The target is a DUF2829 domain-containing protein from Faecalibacillus intestinalis, and the sequence used here may represent one domain of it. Its binding site was a largely helical surface, with contributions from strands and a loop.

Target sequence: MEFKKALELMKQGMKMKLPSWGGYWFYDNEKEAIIMHTKEGKELDIRETERVEYTALNICSNEWMIADKNNCPELGRVATFGFDEAIKYLKRGLKVKRKGWNGNGMYVFIADATDLTNCLSAGSFECVSSLCLKNAQNKLCVGWVASQEDMLANDWSFVE

Starting design, a 76-residue minibinder: GPEEQDAINEALHAYQVGLLKKMLATGSASKDIVLWLNRKFKAQFKGADPKFAERFDAMEKEIEAHFAELKAKGLQ

All structures were computed, and every statement about binding is a prediction drawn from a modelled interface, not a measurement.

At the start, the binder's first helix laid Ile8, Leu12, Tyr15 and Leu19 across a surface that included target Phe3, Lys11, Ile34, Ile46 and Val52. Its second helix set Trp36, Leu37 and Phe41 against target Ala56, Leu57, Ile59 and Cys60. Each candidate was made from the best design so far, the incumbent, and compared with it.

The swap N9D was expected to enhance affinity. Asn9, on the binder's first helix, had formed a hydrogen bond with target Lys4, and Asp9 turned this into a salt bridge. Aspartate is nearly the same size as asparagine, so the benefit probably came from placing a negative charge beside the lysine. This candidate became the incumbent.

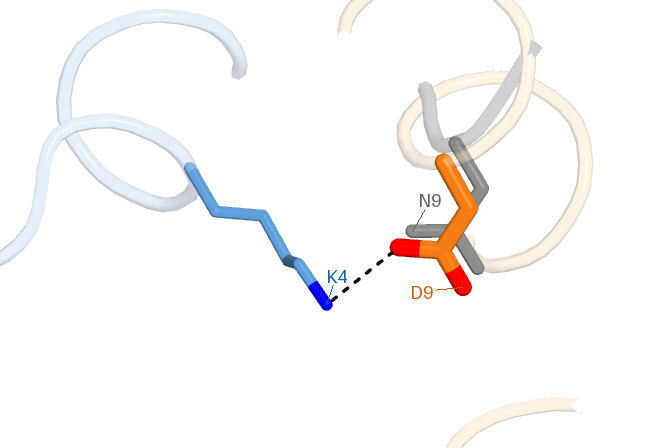
The N9D swap beside target Lys4, with the old side chain in gray, the new one in orange and the target in blue. Throughout, dashed lines are the polar contacts of just the one model drawn; a bond that most other predictions lack is treated as absent in the text.

With Q44I, the design was predicted to bind much more weakly. Gln44, on the binder's second helix, had hydrogen-bonded to the backbone of target Ile59 and, through its own backbone, to target Lys4. Ile44 rested against the same residues without bonding to either. Nonpolar contact was apparently a poor substitute for these directional interactions, and Gln44 stayed.

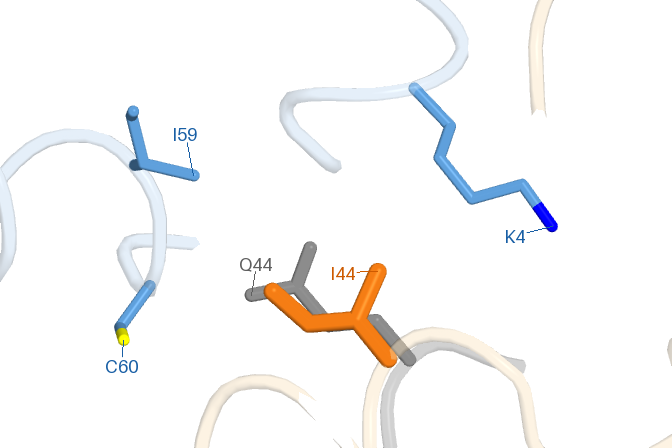
Q44I with target Lys4, Ile59 and Cys60.

I33R brought a large predicted gain. On the binder's second helix, Ile33 had presented a hydrocarbon side chain to the acidic target Glu53. Arg33 preserved that contact and added a salt bridge. Arginine likely suited the spot because its long stem can lie along a glutamate while its tip pairs with the charge. The swap was carried forward alongside N9D.

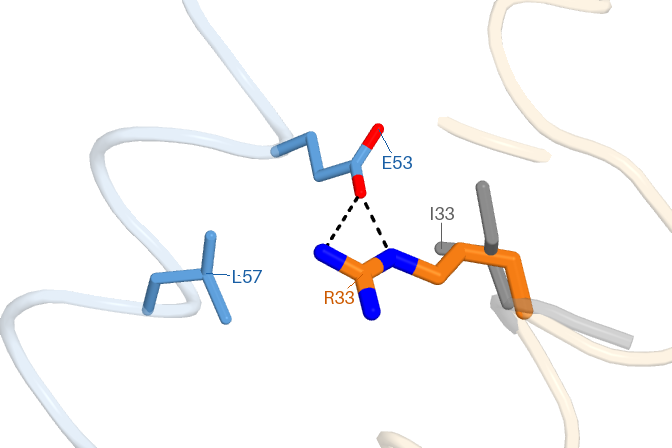
I33R with target Glu53 and Leu57.

A candidate combining K22S and R33Y was a far poorer predicted binder. Lys22 had reached from the binder's first helix to hydrogen-bond with the backbone of target Arg47 and Thr49, whereas the short Ser22 only touched target Val52. Binder Tyr33 bonded to the backbone of target Glu53 but gave up the salt bridge. Either loss could have mattered, and neither swap was kept.

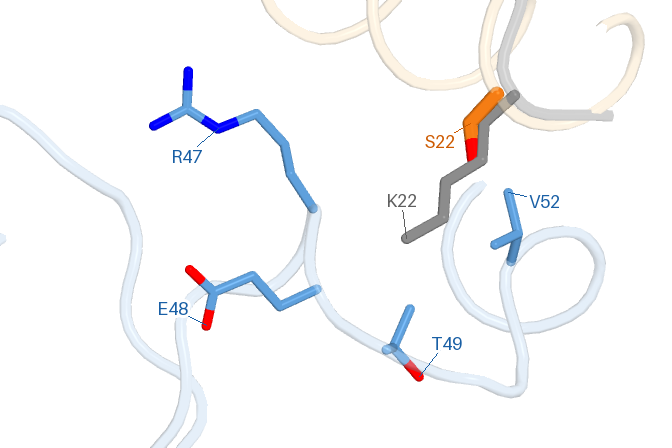
K22S with target Arg47, Glu48, Thr49 and Val52.

K22N, made alone, was expected to reduce affinity sharply. Like serine, asparagine stayed against target Val52 but lost the hydrogen bonds to the target loop at Arg47 and Thr49. A polar side chain was thus seemingly not enough without lysine's reach, and perhaps its charge. The incumbent retained Lys22.

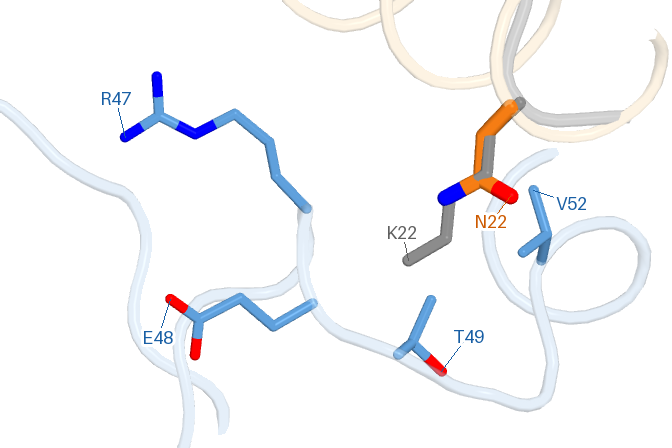
K22N with target Arg47, Glu48, Thr49 and Val52.

K40Q left predicted affinity about where it was. Lys40, on the binder's second helix, had only grazed target Cys60, and Gln40 settled more closely against it. The closer contact brought no evident benefit, and the swap was not adopted.

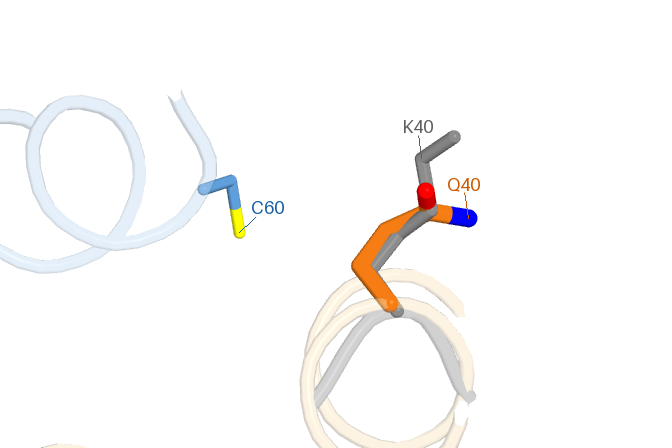
K40Q with target Cys60.

The A11W candidate was predicted to bind more weakly. Ala11, on the binder's first helix, had scarcely reached target Leu7 and Lys11. The tryptophan lay against target Leu7 and Ile34 and hydrogen-bonded to the backbone of target Glu32. However, binder Tyr15 lost its hold on target Ile34 and bonded to the backbone of Ile46 instead, while binder Leu19 parted from target Thr55. The large ring seems to have made its contacts at its neighbours' expense, and it was dropped.

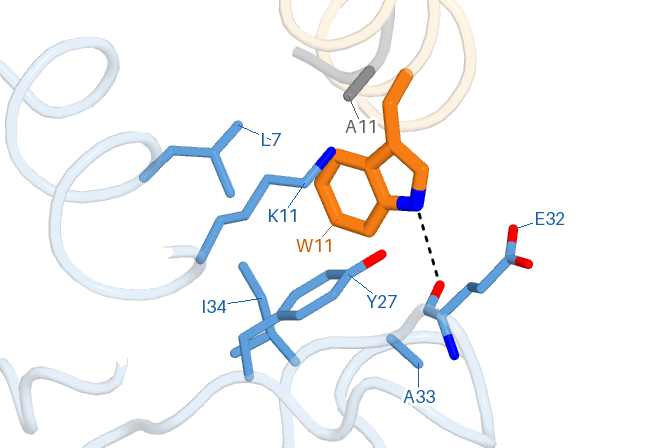
A11W with target Leu7, Lys11, Tyr27, Glu32, Ala33 and Ile34.

Pairing I8Y with Y15L gave a predicted loss. On the binder's first helix, Tyr8 met target Glu8 and Lys11 much as isoleucine had. Binder Leu15 kept contact with target Ile46 but exchanged Ile34 and Arg47 for Phe3 and Ile59, and it had no hydroxyl to bond with the Ile34 backbone. The backbone hydrogen bond from binder Gln44 to target Lys4 also disappeared. Removing Tyr15 was a plausible cause, though the pair could not be separated, and the incumbent stood.

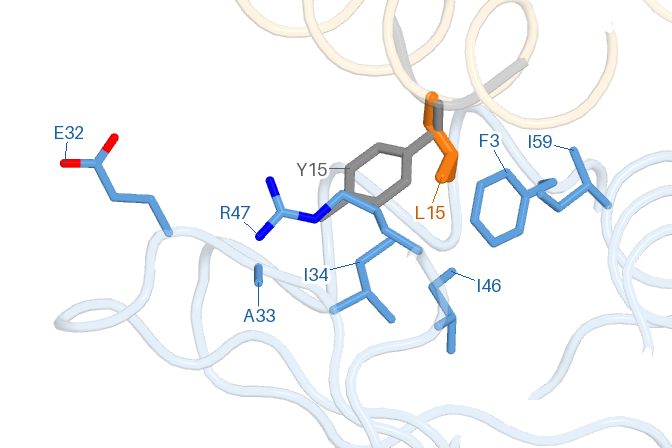
Y15L with nearby target residues, including Phe3, Ile34, Ile46, Arg47 and Ile59.

R33K and L37Y together made no appreciable difference to predicted binding. Binder Lys33 maintained the salt bridge with target Glu53. One turn along the helix, Leu37 had touched target Ala56, and Tyr37 added contact with target Leu57 and a hydrogen bond to the Glu53 backbone. Meanwhile, binder Trp36 came away from Leu57. Gains and losses may have cancelled, and the pair was set aside.

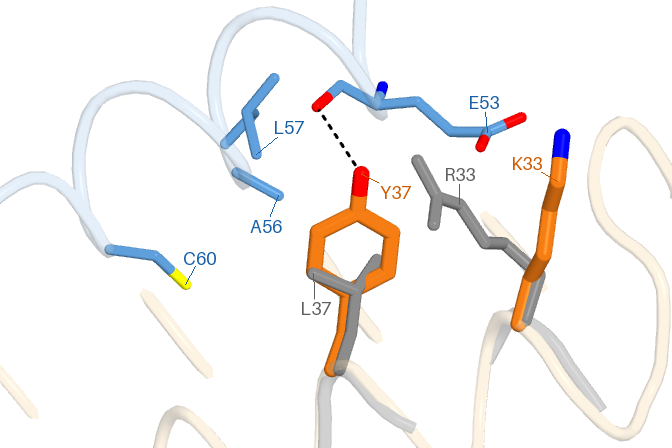
L37Y and R33K with target Glu53, Ala56, Leu57 and Cys60.

M23P produced a large predicted loss. Met23, on the binder's first helix, had covered target Val52 and Glu53, while proline reached only Val52. Farther away, target Lys4 lost its contact with binder Leu12 and its hydrogen bond to the backbone of binder Gln44. Proline lacks the amide hydrogen that a helix relies on, so it may have distorted the helix and shifted the binder's seating. Met23 remained.

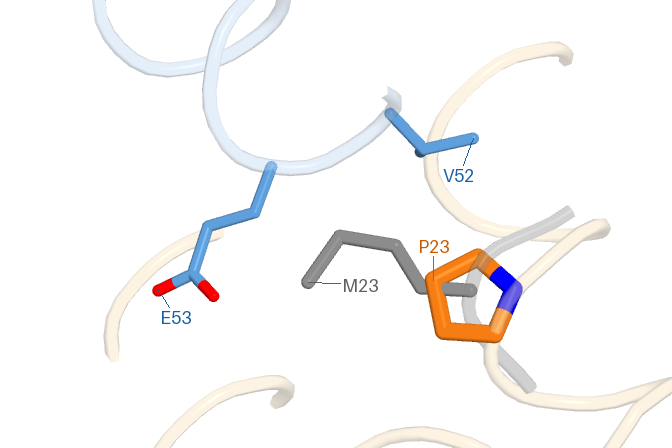
M23P with target Val52 and Glu53.

A11Y was expected to reduce affinity greatly. Unlike the small alanine, binder Tyr11 reached target Tyr27 and Ile34, pressed on Leu7 and hydrogen-bonded to the backbone of Glu32. Binder Ile8 lost contact with target Lys11. As with tryptophan, an aromatic ring appeared to fit poorly here, although the contacts did not explain the size of the loss. The candidate was discarded.

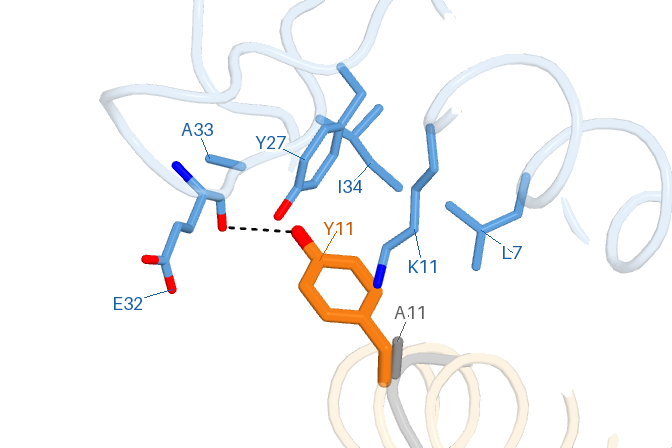
A11Y with target Leu7, Lys11, Tyr27, Glu32, Ala33 and Ile34.

The candidate carrying A29I and R33Q was predicted to bind about as tightly as the incumbent. Binder Gln33 replaced the salt bridge to target Glu53 with a hydrogen bond. In the binder's loop, Ile29 leaned on that glutamate, which Ala29 had hardly met, while binder Met23 lost touch with it. Either a neutral polar partner sufficed for Glu53 or the isoleucine made up the difference. Neither swap was carried forward.

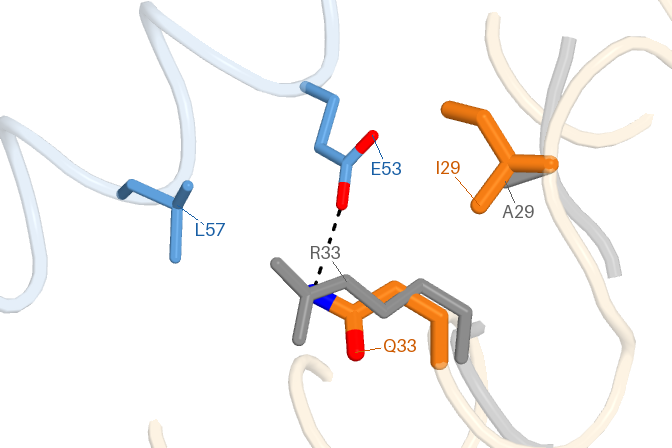
R33Q and A29I with target Glu53 and Leu57.

Predicted affinity was essentially unchanged by Q16E. Gln16, on the binder's first helix, had brushed target Ile59, and Glu16 made fuller contact with it. An isoleucine side chain offers a carboxylate no charged partner, which may be why the swap achieved little. The incumbent kept Gln16.

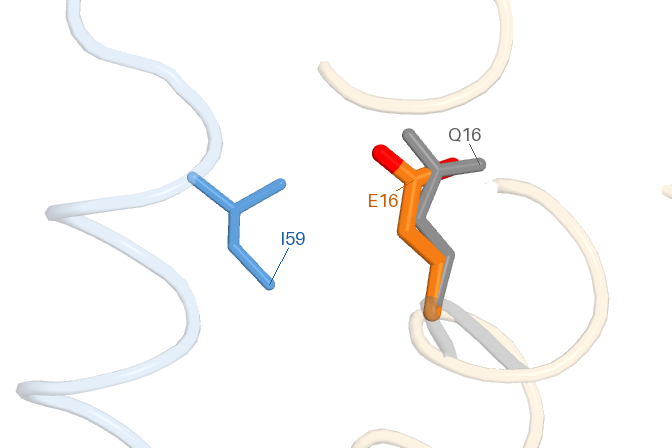
Q16E with target Ile59.

I8H combined with F41W made a much poorer predicted binder. Binder His8 left target Lys11, kept Glu8 and moved onto Leu7 and Lys4, bonding to the latter's backbone. On the second helix, binder Trp41 covered the same target residues as Phe41, namely Ala56, Ile59 and Cys60. Yet binder Gln44 lost its hydrogen bonds to target Lys4 and Ile59, and binder Leu19 separated from target Val52. Either new ring could have displaced these contacts, and both swaps were rejected.

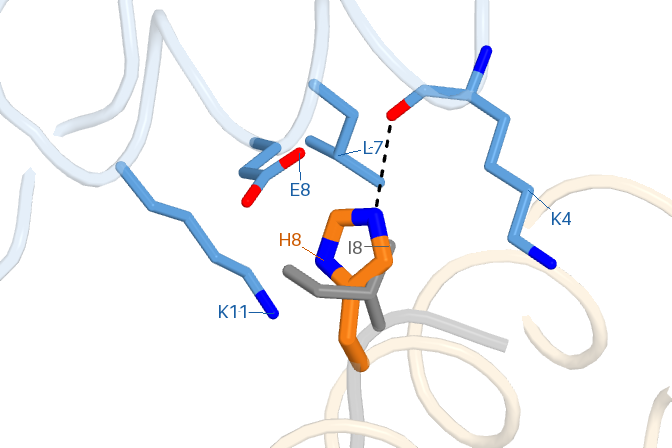
I8H with target Lys4, Leu7, Glu8 and Lys11.

A11K was neutral for predicted binding. The binder's new lysine extended well beyond alanine, lying against target Leu7 and Tyr27 and hydrogen-bonding to Tyr27 and the Glu32 backbone. No contacts were lost elsewhere, suggesting that a flexible chain fitted where rings had not. Its positive charge near the target's own Lys11 may have offset the new bonds. The incumbent did not change.

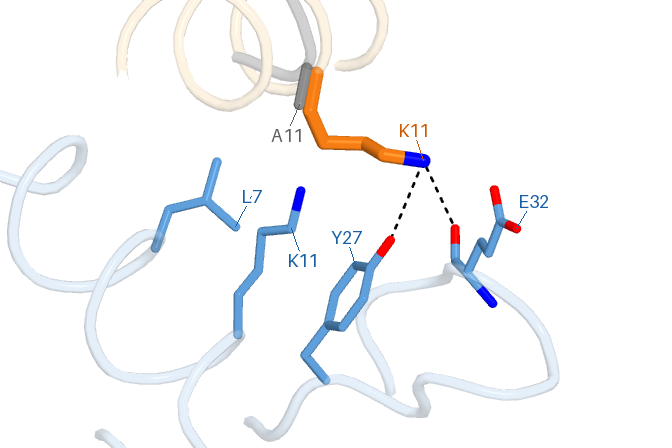
A11K with target Leu7, Lys11, Tyr27 and Glu32.

On its own, I8F was predicted to weaken binding. Binder Phe8 retained isoleucine's contacts with target Glu8 and Lys11 and spread onto Lys4 and Leu7, but the backbone of binder Gln44 no longer bonded to Lys4. That bond had vanished in every candidate with a ring at position 8, so crowding near the lysine was a possible cause. Ile8 was retained.

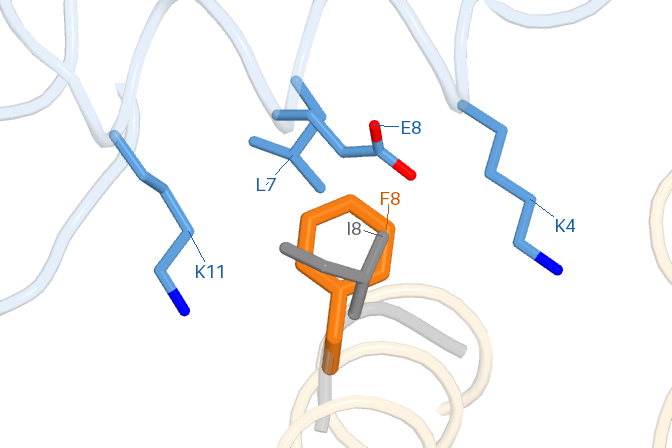
I8F with target Lys4, Leu7, Glu8 and Lys11.

With A11E and L37F together, the design was predicted to bind more tightly. Where alanine had made little contact, binder Glu11 formed a salt bridge with target Lys11 and both touched and hydrogen-bonded to target Tyr27. Binder Phe37 kept leucine's contact with target Ala56 and extended over Glu53, Leu57 and Cys60. No contacts were lost elsewhere. Both the charge pairing and the broader packing could have helped, but neither swap was tried alone. This candidate became the incumbent.

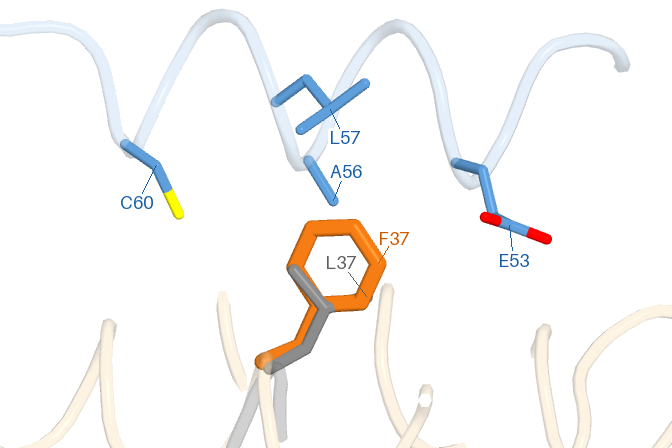
L37F with target Glu53, Ala56, Leu57 and Cys60.

That design, carrying N9D, A11E, I33R and L37F, was the best overall. It was a far better predicted binder than the starting design, and its interface was modelled with confidence.

Final sequence: GPEEQDAIDEELHAYQVGLLKKMLATGSASKDRVLWFNRKFKAQFKGADPKFAERFDAMEKEIEAHFAELKAKGLQ

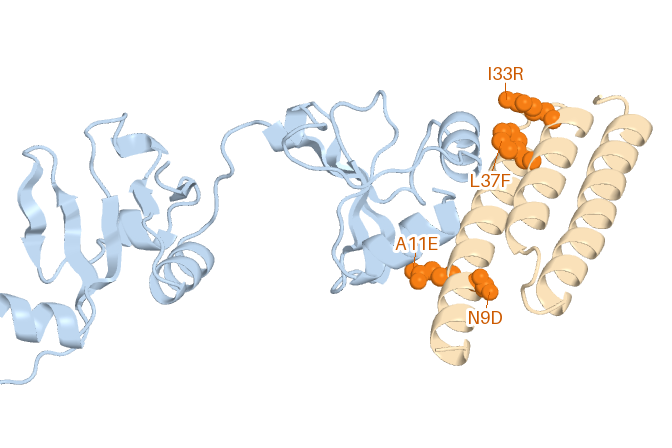
The whole final complex, with the target in pale blue, the binder in pale orange and the side chains that differ from the start as orange spheres.

Against this target, the predictions favored a hydrophobic binder face bordered by charges complementary to the target's. The clearest gains came from aspartate at binder position 9, facing target Lys4, and especially arginine at 33, facing target Glu53. Lysine or glutamine at 33 was tolerated, though each was seen only with another swap. Glutamate at binder position 11, facing target Lys11 and Tyr27, and phenylalanine at 37, over target Ala56 and Leu57, were favored as a pair. Binder Ile8, Leu12, Tyr15, Leu19, Met23, Trp36 and Phe41 supplied most of the remaining packing, although not all were tested.

The predictions also favored keeping binder side chains that hydrogen-bond to the target's backbone: the long Lys22, the amide of Gln44 and, less certainly, Tyr15. They were indifferent to the swaps tried at binder positions 16 and 40, and they disfavored aromatic rings at 8 and 11, short polar residues at 22, proline at 23 and isoleucine at 44. Extra contact from a larger side chain tended not to improve predicted affinity when it came at the cost of an existing hydrogen bond.